The binder covers a patch of strands, their neighbouring loops and a stretch of helix, where aromatic side chains lie among charged ones. This surface belongs to the target, a DUF4268 domain-containing protein from Adlercreutzia, and the binder is an 89-residue minibinder. Every structure here is modelled, and every effect on binding comes from calculation rather than experiment.

Target sequence: MVKMSGELTETERVKLSYWTKYHEIAQENSEFMALFKPRKPSKDHWSTLGCGSSEYHMALLIDTQHKRIGIEFYVPDNKEIGHRAISLRDKFEAVLQLKAAPFDAKKASGLRFYKDGYDIKGKPEKWSSFIATQLRWAIAMKELIDELGL

Starting binder sequence: QLLISPAALAALPPEGYALLFRLIRRYMRLNGLGLAGEERRERRRQAIDAFFERYMDPDSPNYDDLREFYEEIRRELDEEDREEDRRRQ

Predicted starting complex, target first:
């Protein structure tokens, strides 16, 4: 299939649709809306969430190819904060009940978490459940970030 | 033209990424020449997204470097576009 400029692939359309549903569901979750402002739906595999600092942010993650969803704590350019978060990964793992994948790029650092068993492309009827899981992860991570004083 | 395979991109040493990223920045700025406002922003966004869709894979060993660069170039171009919009006011 030839991709025209500006035309979305099937996978991009699925991701855009998922984030659109997330945006709708998130706006009806008062606990989530007290902490976050969901970003405009996009075709990206992540959706950024501001979490109280200009030094870092969170993001919800989707991976249609490997049938998983996730969440991350992302520090674009402050190694002191990012490395501190990595040193505290056991606390993040405990509140999320997920295994941490630390990352330490040239400028960015932080923690990334995925959970298998989330087939976005093949199971659109389960999106509300997937999204609910991601909202719970976001709330838990934000509360931990506040507790730690990052 | 930046027609490098994903596998070849993933195999680049660090100095190769520095050069490639400089060339990509230059290429992305060429997108949108002669356009302004929302049309320019959309054209640049499309060019950035098309490039990174081809190469950015969460399981790739270069994912974090590419993700970092994507965030940098998005921020840089957004700021340039806002500056251009102000000059046209």
């Amino acid at each position: 299939m030839v991709k025209m400029s500006g035309e979305l692939t099937e996978t991009e359309r699925v991701k855009l649709s998922y984030w659109t549903k997330y945006h709708e569901i998130a706006q009806e979750n008062s606990e989530f809306m007290a902490l976050f402002k969901p970003r405009k739906p996009s075709k990206d595999h992540w959706s950024t969430l501001g979490c109280g600092s200009s030094e870092y942010h969170m993001a919800l993650l989707i991976d249609t190819q490997h049938k998983r969803i996730g969440i991350e704590f992302y520090v674009p350019d402050n190694k002191e904060i990012g490395h501190r978060a990595i040193s505290l990964r056991d606390k993040f793992e405990a509140v999320l009940q997920l295994k941490a994948a630390p990352f330490d790029a040239k400028k960015a650092s932080g923690l990334r978490f995925y959970k298998d068993g989330y087939d976005i492309k093949g199971k659109p009827e389960k999106w509300s459940s997937f999204i609910a899981t991601q909202l719970r992860w976001a709330i838990a991570m934000k509360e931990l970030i506040d507790e730690l004083g990052l | 033209q930046l027609l490098i395979s994903p596998a070849a991109l993933a195999a680049l040493p660090p100095e190769g990424y520095a050069l490639l990223f400089r060339l990509i920045r230059r290429y992305m700025r060429l997108n949108g020449l002669g356009l302004a406002g929302e049309e320019r922003r959309e054209r640049r966004r499309q060019a950035i997204d098309a490039f990174f869709e081809r190469y950015m894979d969460p399981d790739s060993p270069n994912y974090d470097d590419l993700r970092e660069f994507y965030e940098e170039i998005r921020r840089e171009l957004d700021e340039e576009d806002r500056e251009e919009d102000r000059r046209r006011q």

Each trial makes one or more swaps in the working design, the best binder up to that point, and is compared with it. Swapped residues always belong to the binder.

## Trial 1: E71I

E71, in the binder's fourth helix, rests against the target's Y74. What does an isoleucine do in its place?

The predicted effect is positive, and E71I enters the working design. I71 lies against the target's W46 instead. A branched hydrocarbon probably suits the tryptophan ring, and it spares the binder the cost of holding a charge among aromatic groups.

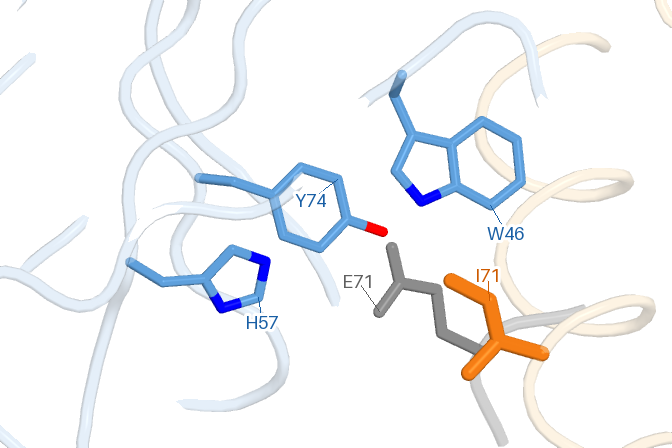
E71I near the target's W46 and Y74, with the old side chain gray, the new one orange and target residues blue. The close-ups each come from a single predicted structure, whose polar contacts are dashed; the text counts only contacts that most of the models share.

## Trial 2: E68T

Also in the fourth helix, E68 leans on the target's K107 and hydrogen-bonds to its backbone. How does threonine compare?

The swap is predicted to be very harmful and is dropped. The binder no longer has a reliable modelled position on the target. Threonine is short and uncharged, so it probably cannot reproduce the glutamate's hold on that loop.

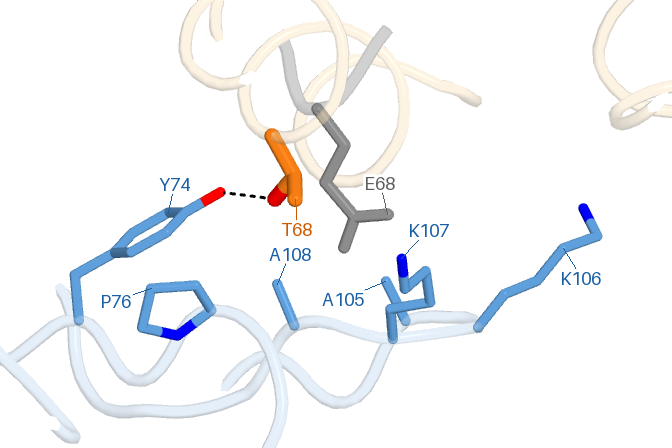
E68T beside the target's K106, K107 and A108.

## Trial 3: E68D

What if the same E68, with its bond to the backbone of the target's K107, becomes aspartate?

This variant is expected to be a much weaker binder, so E68 stays. Its placement on the target is uncertain. Since aspartate keeps the charge but is one carbon shorter, the result suggests that this position depends on reach, and that charge alone is insufficient.

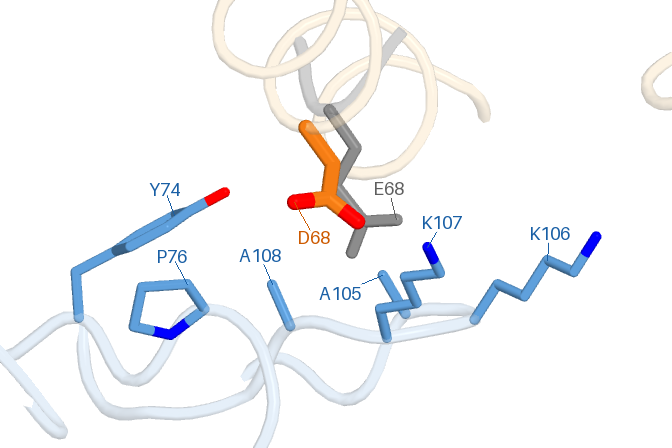
E68D with the target's loop from A105 to A108.

## Trial 4: Y70E

In the fourth helix, Y70 lies against the target's W46 and hydrogen-bonds to its D44. What follows from a glutamate here?

The predicted effect is strongly negative, and the tyrosine is retained. No dependable complex emerges. A plausible cause is the new negative charge, which would sit close to the acidic D44 and make a poor neighbour for the tryptophan.

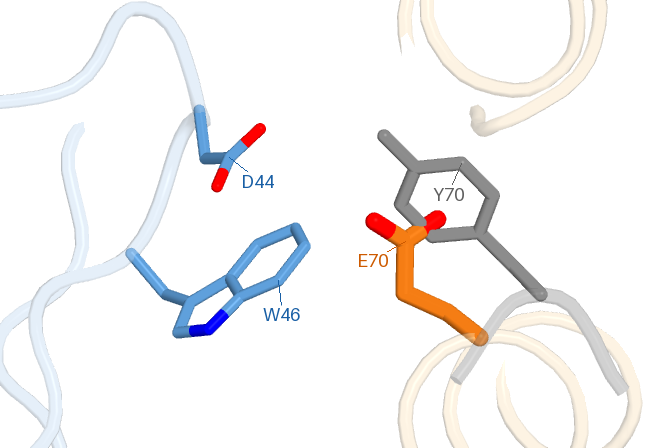
Y70E next to the target's D44 and W46.

## Trial 5: I71T

I71 sits against the target's W46. How does the design fare with threonine, which is also branched?

The swap is predicted to be damaging and is discarded. T71 makes no lasting contact. The binder's M56 now touches W46, but its R74 loses a salt bridge to the target's D44. Threonine is probably too small and polar to cover the ring as isoleucine does.

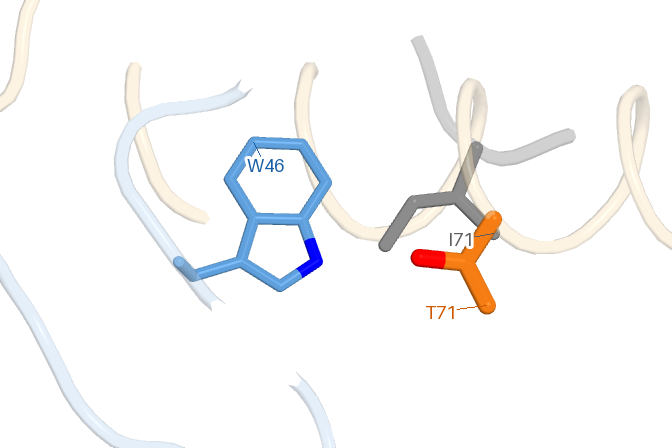
I71T and the target's W46.

## Trial 6: D64L

D64, in the fourth helix, touches the target's F103 and forms a salt bridge with its R112. What happens with leucine?

A far weaker binder is expected, and D64 remains. The modelled binder finds no clear seat on the target. Leucine might suit a phenylalanine, but it cannot pair with an arginine, so the salt bridge is probably the more valuable of the two contacts.

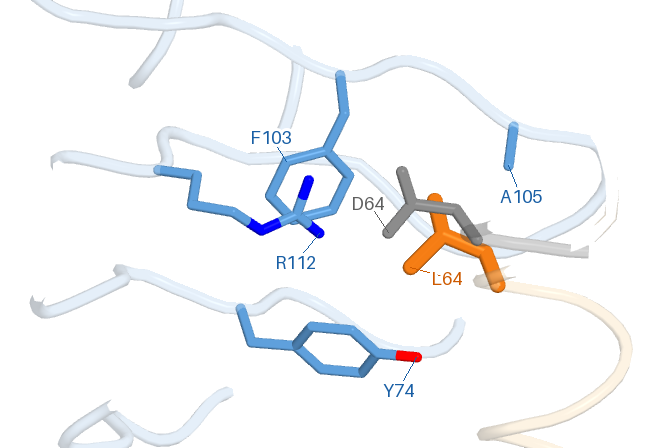
D64L near the target's F103 and R112.

## Trial 7: Q46R

Q46, in the binder's third helix, rests on the target's S5. What is the effect of an arginine?

Q46R is predicted to be advantageous and joins the working design. R46 forms a salt bridge with the target's E12. That pairing appears to outweigh several costs: R46 is near the target's positive K43, the binder's D49 comes close to E12, and its Y70 loses the hydrogen bond to the target's D44.

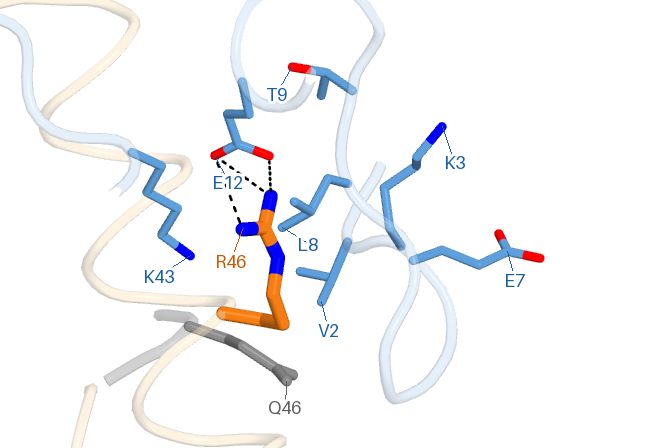
Q46R with the target's E12 and K43.

## Trial 8: E68A

In the current working design, E68 hydrogen-bonds to the target's Y74 and to the backbone of its A108. What does alanine make of this site?

The predicted effect is negative, so the swap is not kept. The binder shifts, and A68 settles against the target's Y74 and P76, with a backbone hydrogen bond to Y74. The binder's L12 and Y17 meet the target's K106, but its R46 parts from the target's E12. As with threonine and aspartate, the likely trouble is a side chain too short to hold the loop.

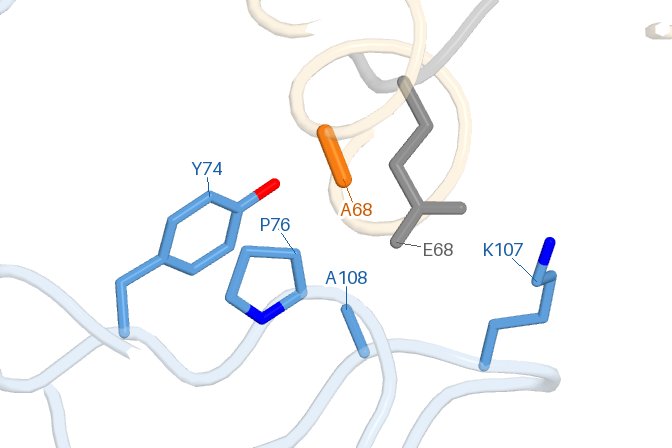
E68A among the target's Y74, P76, K107 and A108.

## Trial 9: Y70M

Y70 now contacts only the target's W46. How does methionine perform there?

The swap is predicted to be harmless but brings no gain, so Y70 stays. M70 has no persistent partner, while the binder's F52 comes to touch W46. The tyrosine ring thus seems dispensable, which supports the idea that glutamate's charge caused the harm in trial 4.

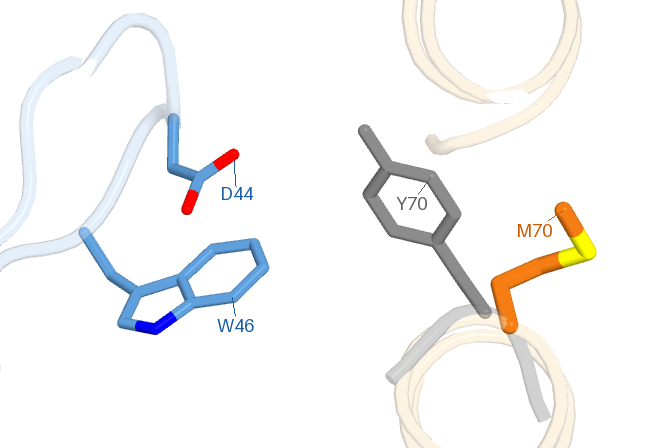
Y70M beside the target's D44 and W46.

## Trial 10: E42L, D49W and E53R

In the third helix, E42 grazes the target's S5 and G6, D49 forms a salt bridge with its K43, and both D49 and E53 lie near its like-charged E12. What comes of changing them to leucine, tryptophan and arginine, respectively?

Together the swaps are predicted to be harmful, and none is kept. L42 has no regular contact, W49 lies on K43 and hydrogen-bonds to E12, and R53 forms a salt bridge with E12. However, the bridges from binder position 49 to K43 and from R46 to E12 are gone. Those losses may outweigh the gains, though no single swap can be blamed.

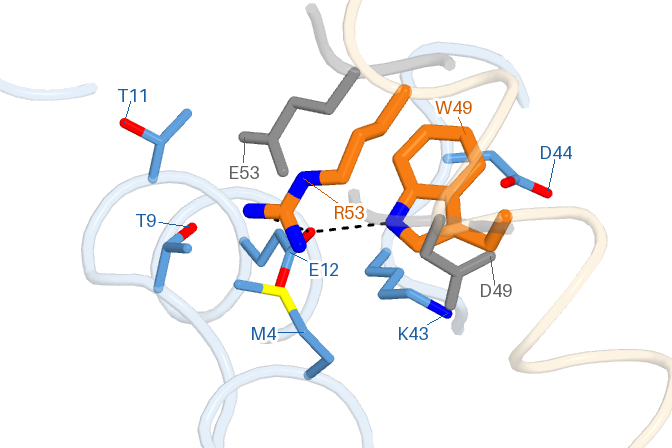
D49W and E53R near the target's E12 and K43.

## Trial 11: D65E

D65, in the fourth helix, hydrogen-bonds to the backbone of the target's K106. What does the longer glutamate do?

D65E is predicted to be tolerated, with essentially no change, and is not adopted. E65 only brushes K106, which suggests that the original hydrogen bond contributes little.

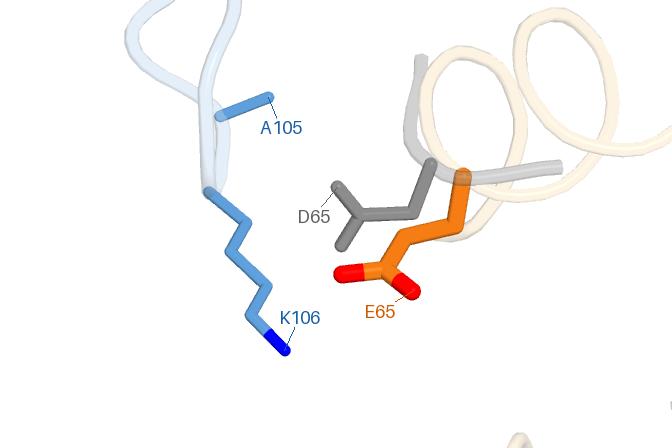
D65E by the target's A105 and K106.

## Trial 12: D57R

D57 sits in the loop before the binder's fourth helix and makes only glancing contact with the target's H66. How does a reversal of its charge turn out?

The predicted effect is strongly negative, and D57 is retained. R57 just skims the target's Q65. Elsewhere, the binder's D59 loses its salt bridge to the target's R68, and its D49 no longer rests on the target's K43. The aspartate may help shape the loop, or the added positive charge may disturb D59's pairing; its own contacts explain little.

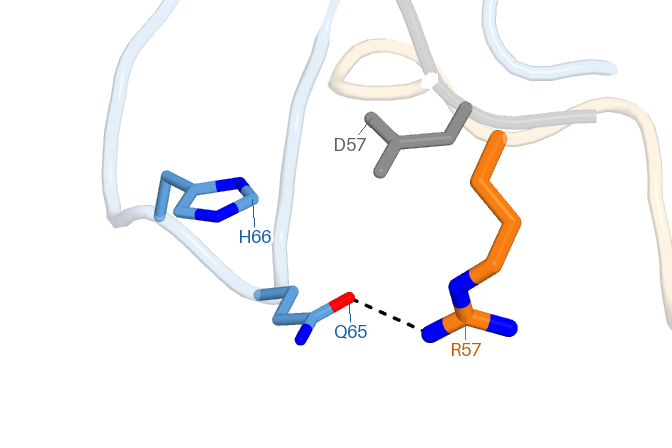
D57R near the target's Q65 and H66.

## Trial 13: I71F

What happens when I71, lying on the target's W46, gives way to an aromatic phenylalanine?

The result is expected to be a weaker binder, so isoleucine stays. F71 touches both W46 and the target's Y74, but the binder shifts. Its R67 leaves Y74, and its R74 loses the salt bridge to the target's D44. The ring probably crowds the site, which seems to prefer a nonpolar side chain of intermediate size.

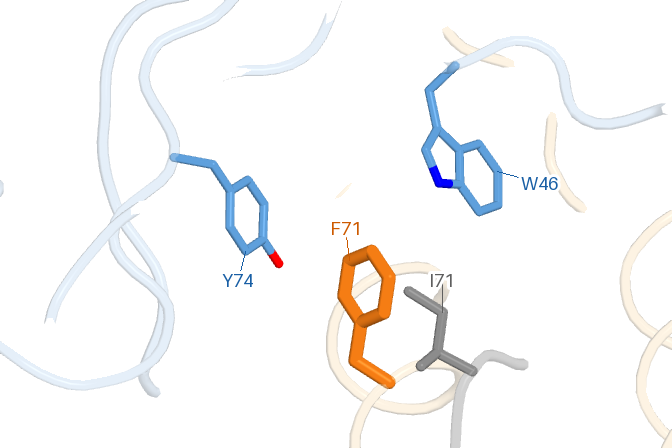
I71F with the target's W46 and Y74.

## Trial 14: P14Y

P14, in the binder's second helix, has no consistent contact with the target. What difference does a tyrosine make?

The predicted effect is neutral, and the swap is left out. Y14 rests on the target's K106 and hydrogen-bonds to it. A contact with a flexible lysine at the rim of the interface may simply be worth little.

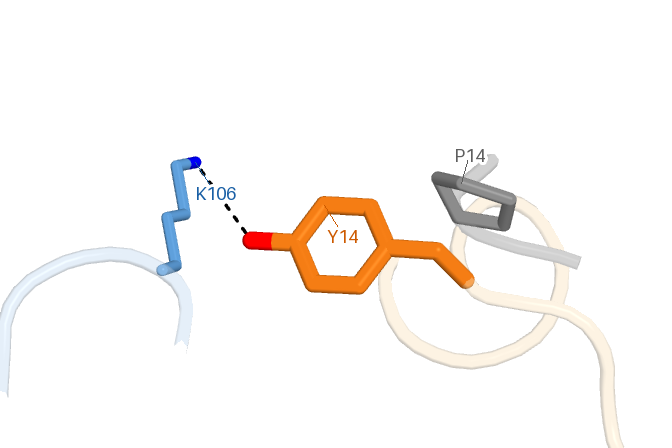
P14Y near the target's K106, with the old binder laid onto the new pose.

## Trial 15: L30A, L33A and E68A

L30 in the second helix and L33 in the following loop have no stable target contacts, while E68 bonds to the target's Y74 and the backbone of its A108. What if all three become alanine?

The combination is predicted to be severely damaging and is dropped. A30 and A33 gain no partners, and the binder shifts much as in trial 8, with A68 against the target's Y74 and P76. Because E68A alone costs less, losing one or both leucines seems to add harm, perhaps by loosening the binder's own fold.

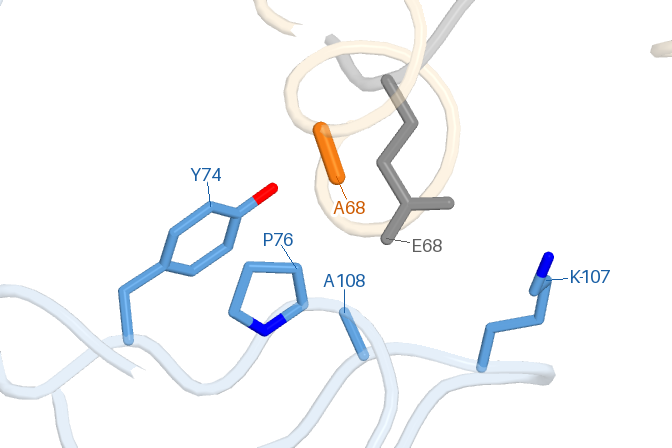
E68A with the target's Y74, P76, K107 and A108.

## Trial 16: Y63W, R67G and R74D

Along the fourth helix, Y63 hydrogen-bonds to the target's H45 and touches its R112. R67 lies on the target's W46 and Y74 and pairs with its E72, while R74 pairs with its D44. How do tryptophan, glycine and aspartate fare in these respective places?

This design is expected to bind far more weakly, and all three swaps are set aside. Its position on the target is unresolved. Removing two salt bridges, facing D44 with an acid and putting a flexible glycine in a helix could all contribute, but this trial cannot separate the swaps.

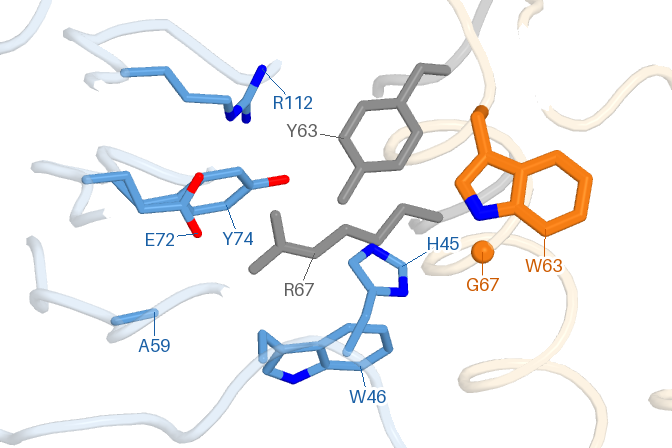
R67G and Y63W near the target's H45, W46, E72, Y74 and R112, with the variant laid onto the earlier design's pose.

## Trial 17: R67E

R67 touches the target's W46 and Y74 and bridges to its E72, yet also sits near its positive R112. What does glutamate do in this mixed setting?

R67E is predicted to be highly damaging, so the arginine stays. No trustworthy arrangement of the two proteins results. Any attraction to R112 is probably outweighed by repulsion from E72 and the loss of arginine's long contact with the rings.

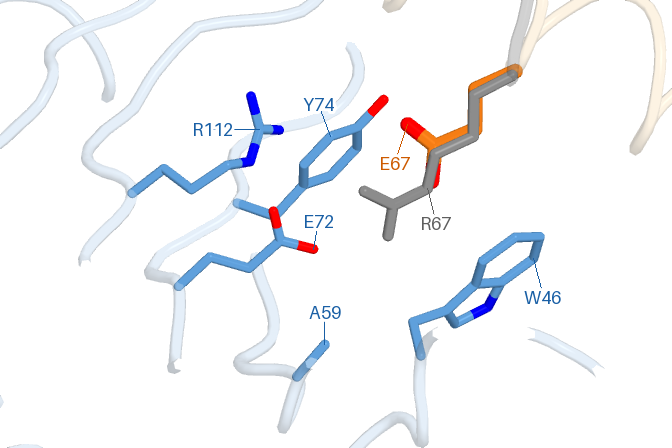
R67E among the target's W46, E72, Y74 and R112, with the variant laid onto the earlier design's pose.

## Trial 18: N31Q, E42R and D65N

N31 in the second helix has no regular target contact, E42 grazes the target's S5 and G6, and D65 bonds to the backbone of its K106. What do glutamine, arginine and asparagine, in that order, bring?

The set is predicted to be helpful, and all three enter the working design. Q31 and R42 make no lasting contacts, and N65 lightly touches the target's A105 and K106. The binder's E68 regains its bond to the backbone of the target's K107, and its D49 is no longer close to the target's E12. These indirect changes may help, but the contacts do not clearly explain the gain or credit any one swap.

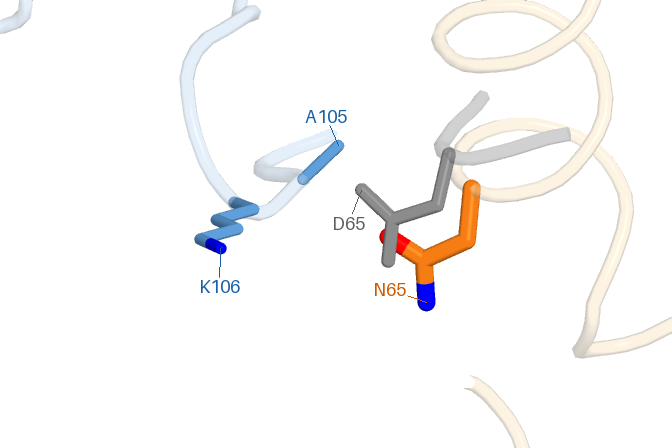
D65N beside the target's A105 and K106.

## Trial 19: R67G

R67 still lies on the target's W46 and Y74 and pairs with its E72. What does glycine do as the only swap?

The predicted effect is strongly negative, and R67 is kept. The binder again lacks a well-defined placement. Glycine removes both the salt bridge and the ring contacts and may weaken the helix, so this swap could be enough to account for trial 16.

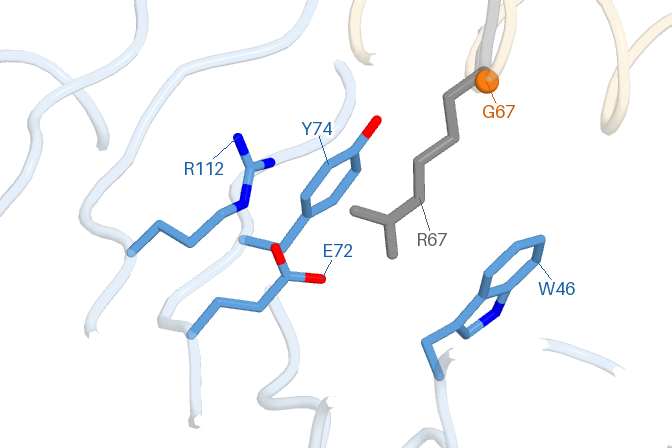
R67G near the target's W46, E72 and Y74, with the variant laid onto the earlier design's pose.

## What the target wants

The best design overall comes from trial 18 and carries N31Q, E42R, Q46R, D65N and E71I. It is predicted to be a much stronger binder than the starting design, and its interface is modelled with confidence.

Final binder sequence: QLLISPAALAALPPEGYALLFRLIRRYMRLQGLGLAGEERRRRRRRAIDAFFERYMDPDSPNYDNLREFYIEIRRELDEEDREEDRRRQ

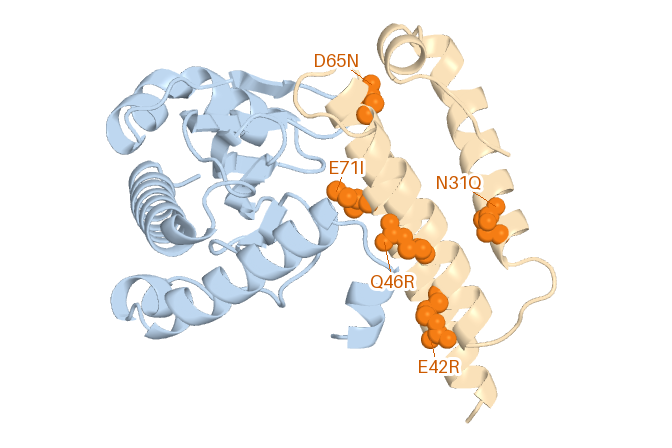
The final complex, with the target pale blue, the binder pale orange and the side chains that differ from the start as orange spheres.

The predictions favor an interface carried by the binder's fourth helix. Position 64 needs an acid to meet the target's R112, and position 67 an arginine to pair with its E72 and lie across its W46 and Y74. Position 68 needs glutamate's reach to the backbone of the target's K107 and A108. At 71, a mid-sized nonpolar side chain such as isoleucine best suits W46, while 70 accepts tyrosine or methionine.

Around this core, they favor an arginine at binder position 46 for the target's E12. The binder's D49, D59 and R74 form further salt bridges with the target's K43, R68 and D44, and its Y63 bonds to the target's H45, though none of these four is tested alone.

In the binder, the predictions argue against shortening E68, removing the charge at 64, replacing R67, placing an acid at 70 or an arginine at 57, and using a small polar or bulky aromatic residue at 71. They also suggest leaving L30 and L33 intact, and distrusting any new contact that comes at the price of an existing salt bridge.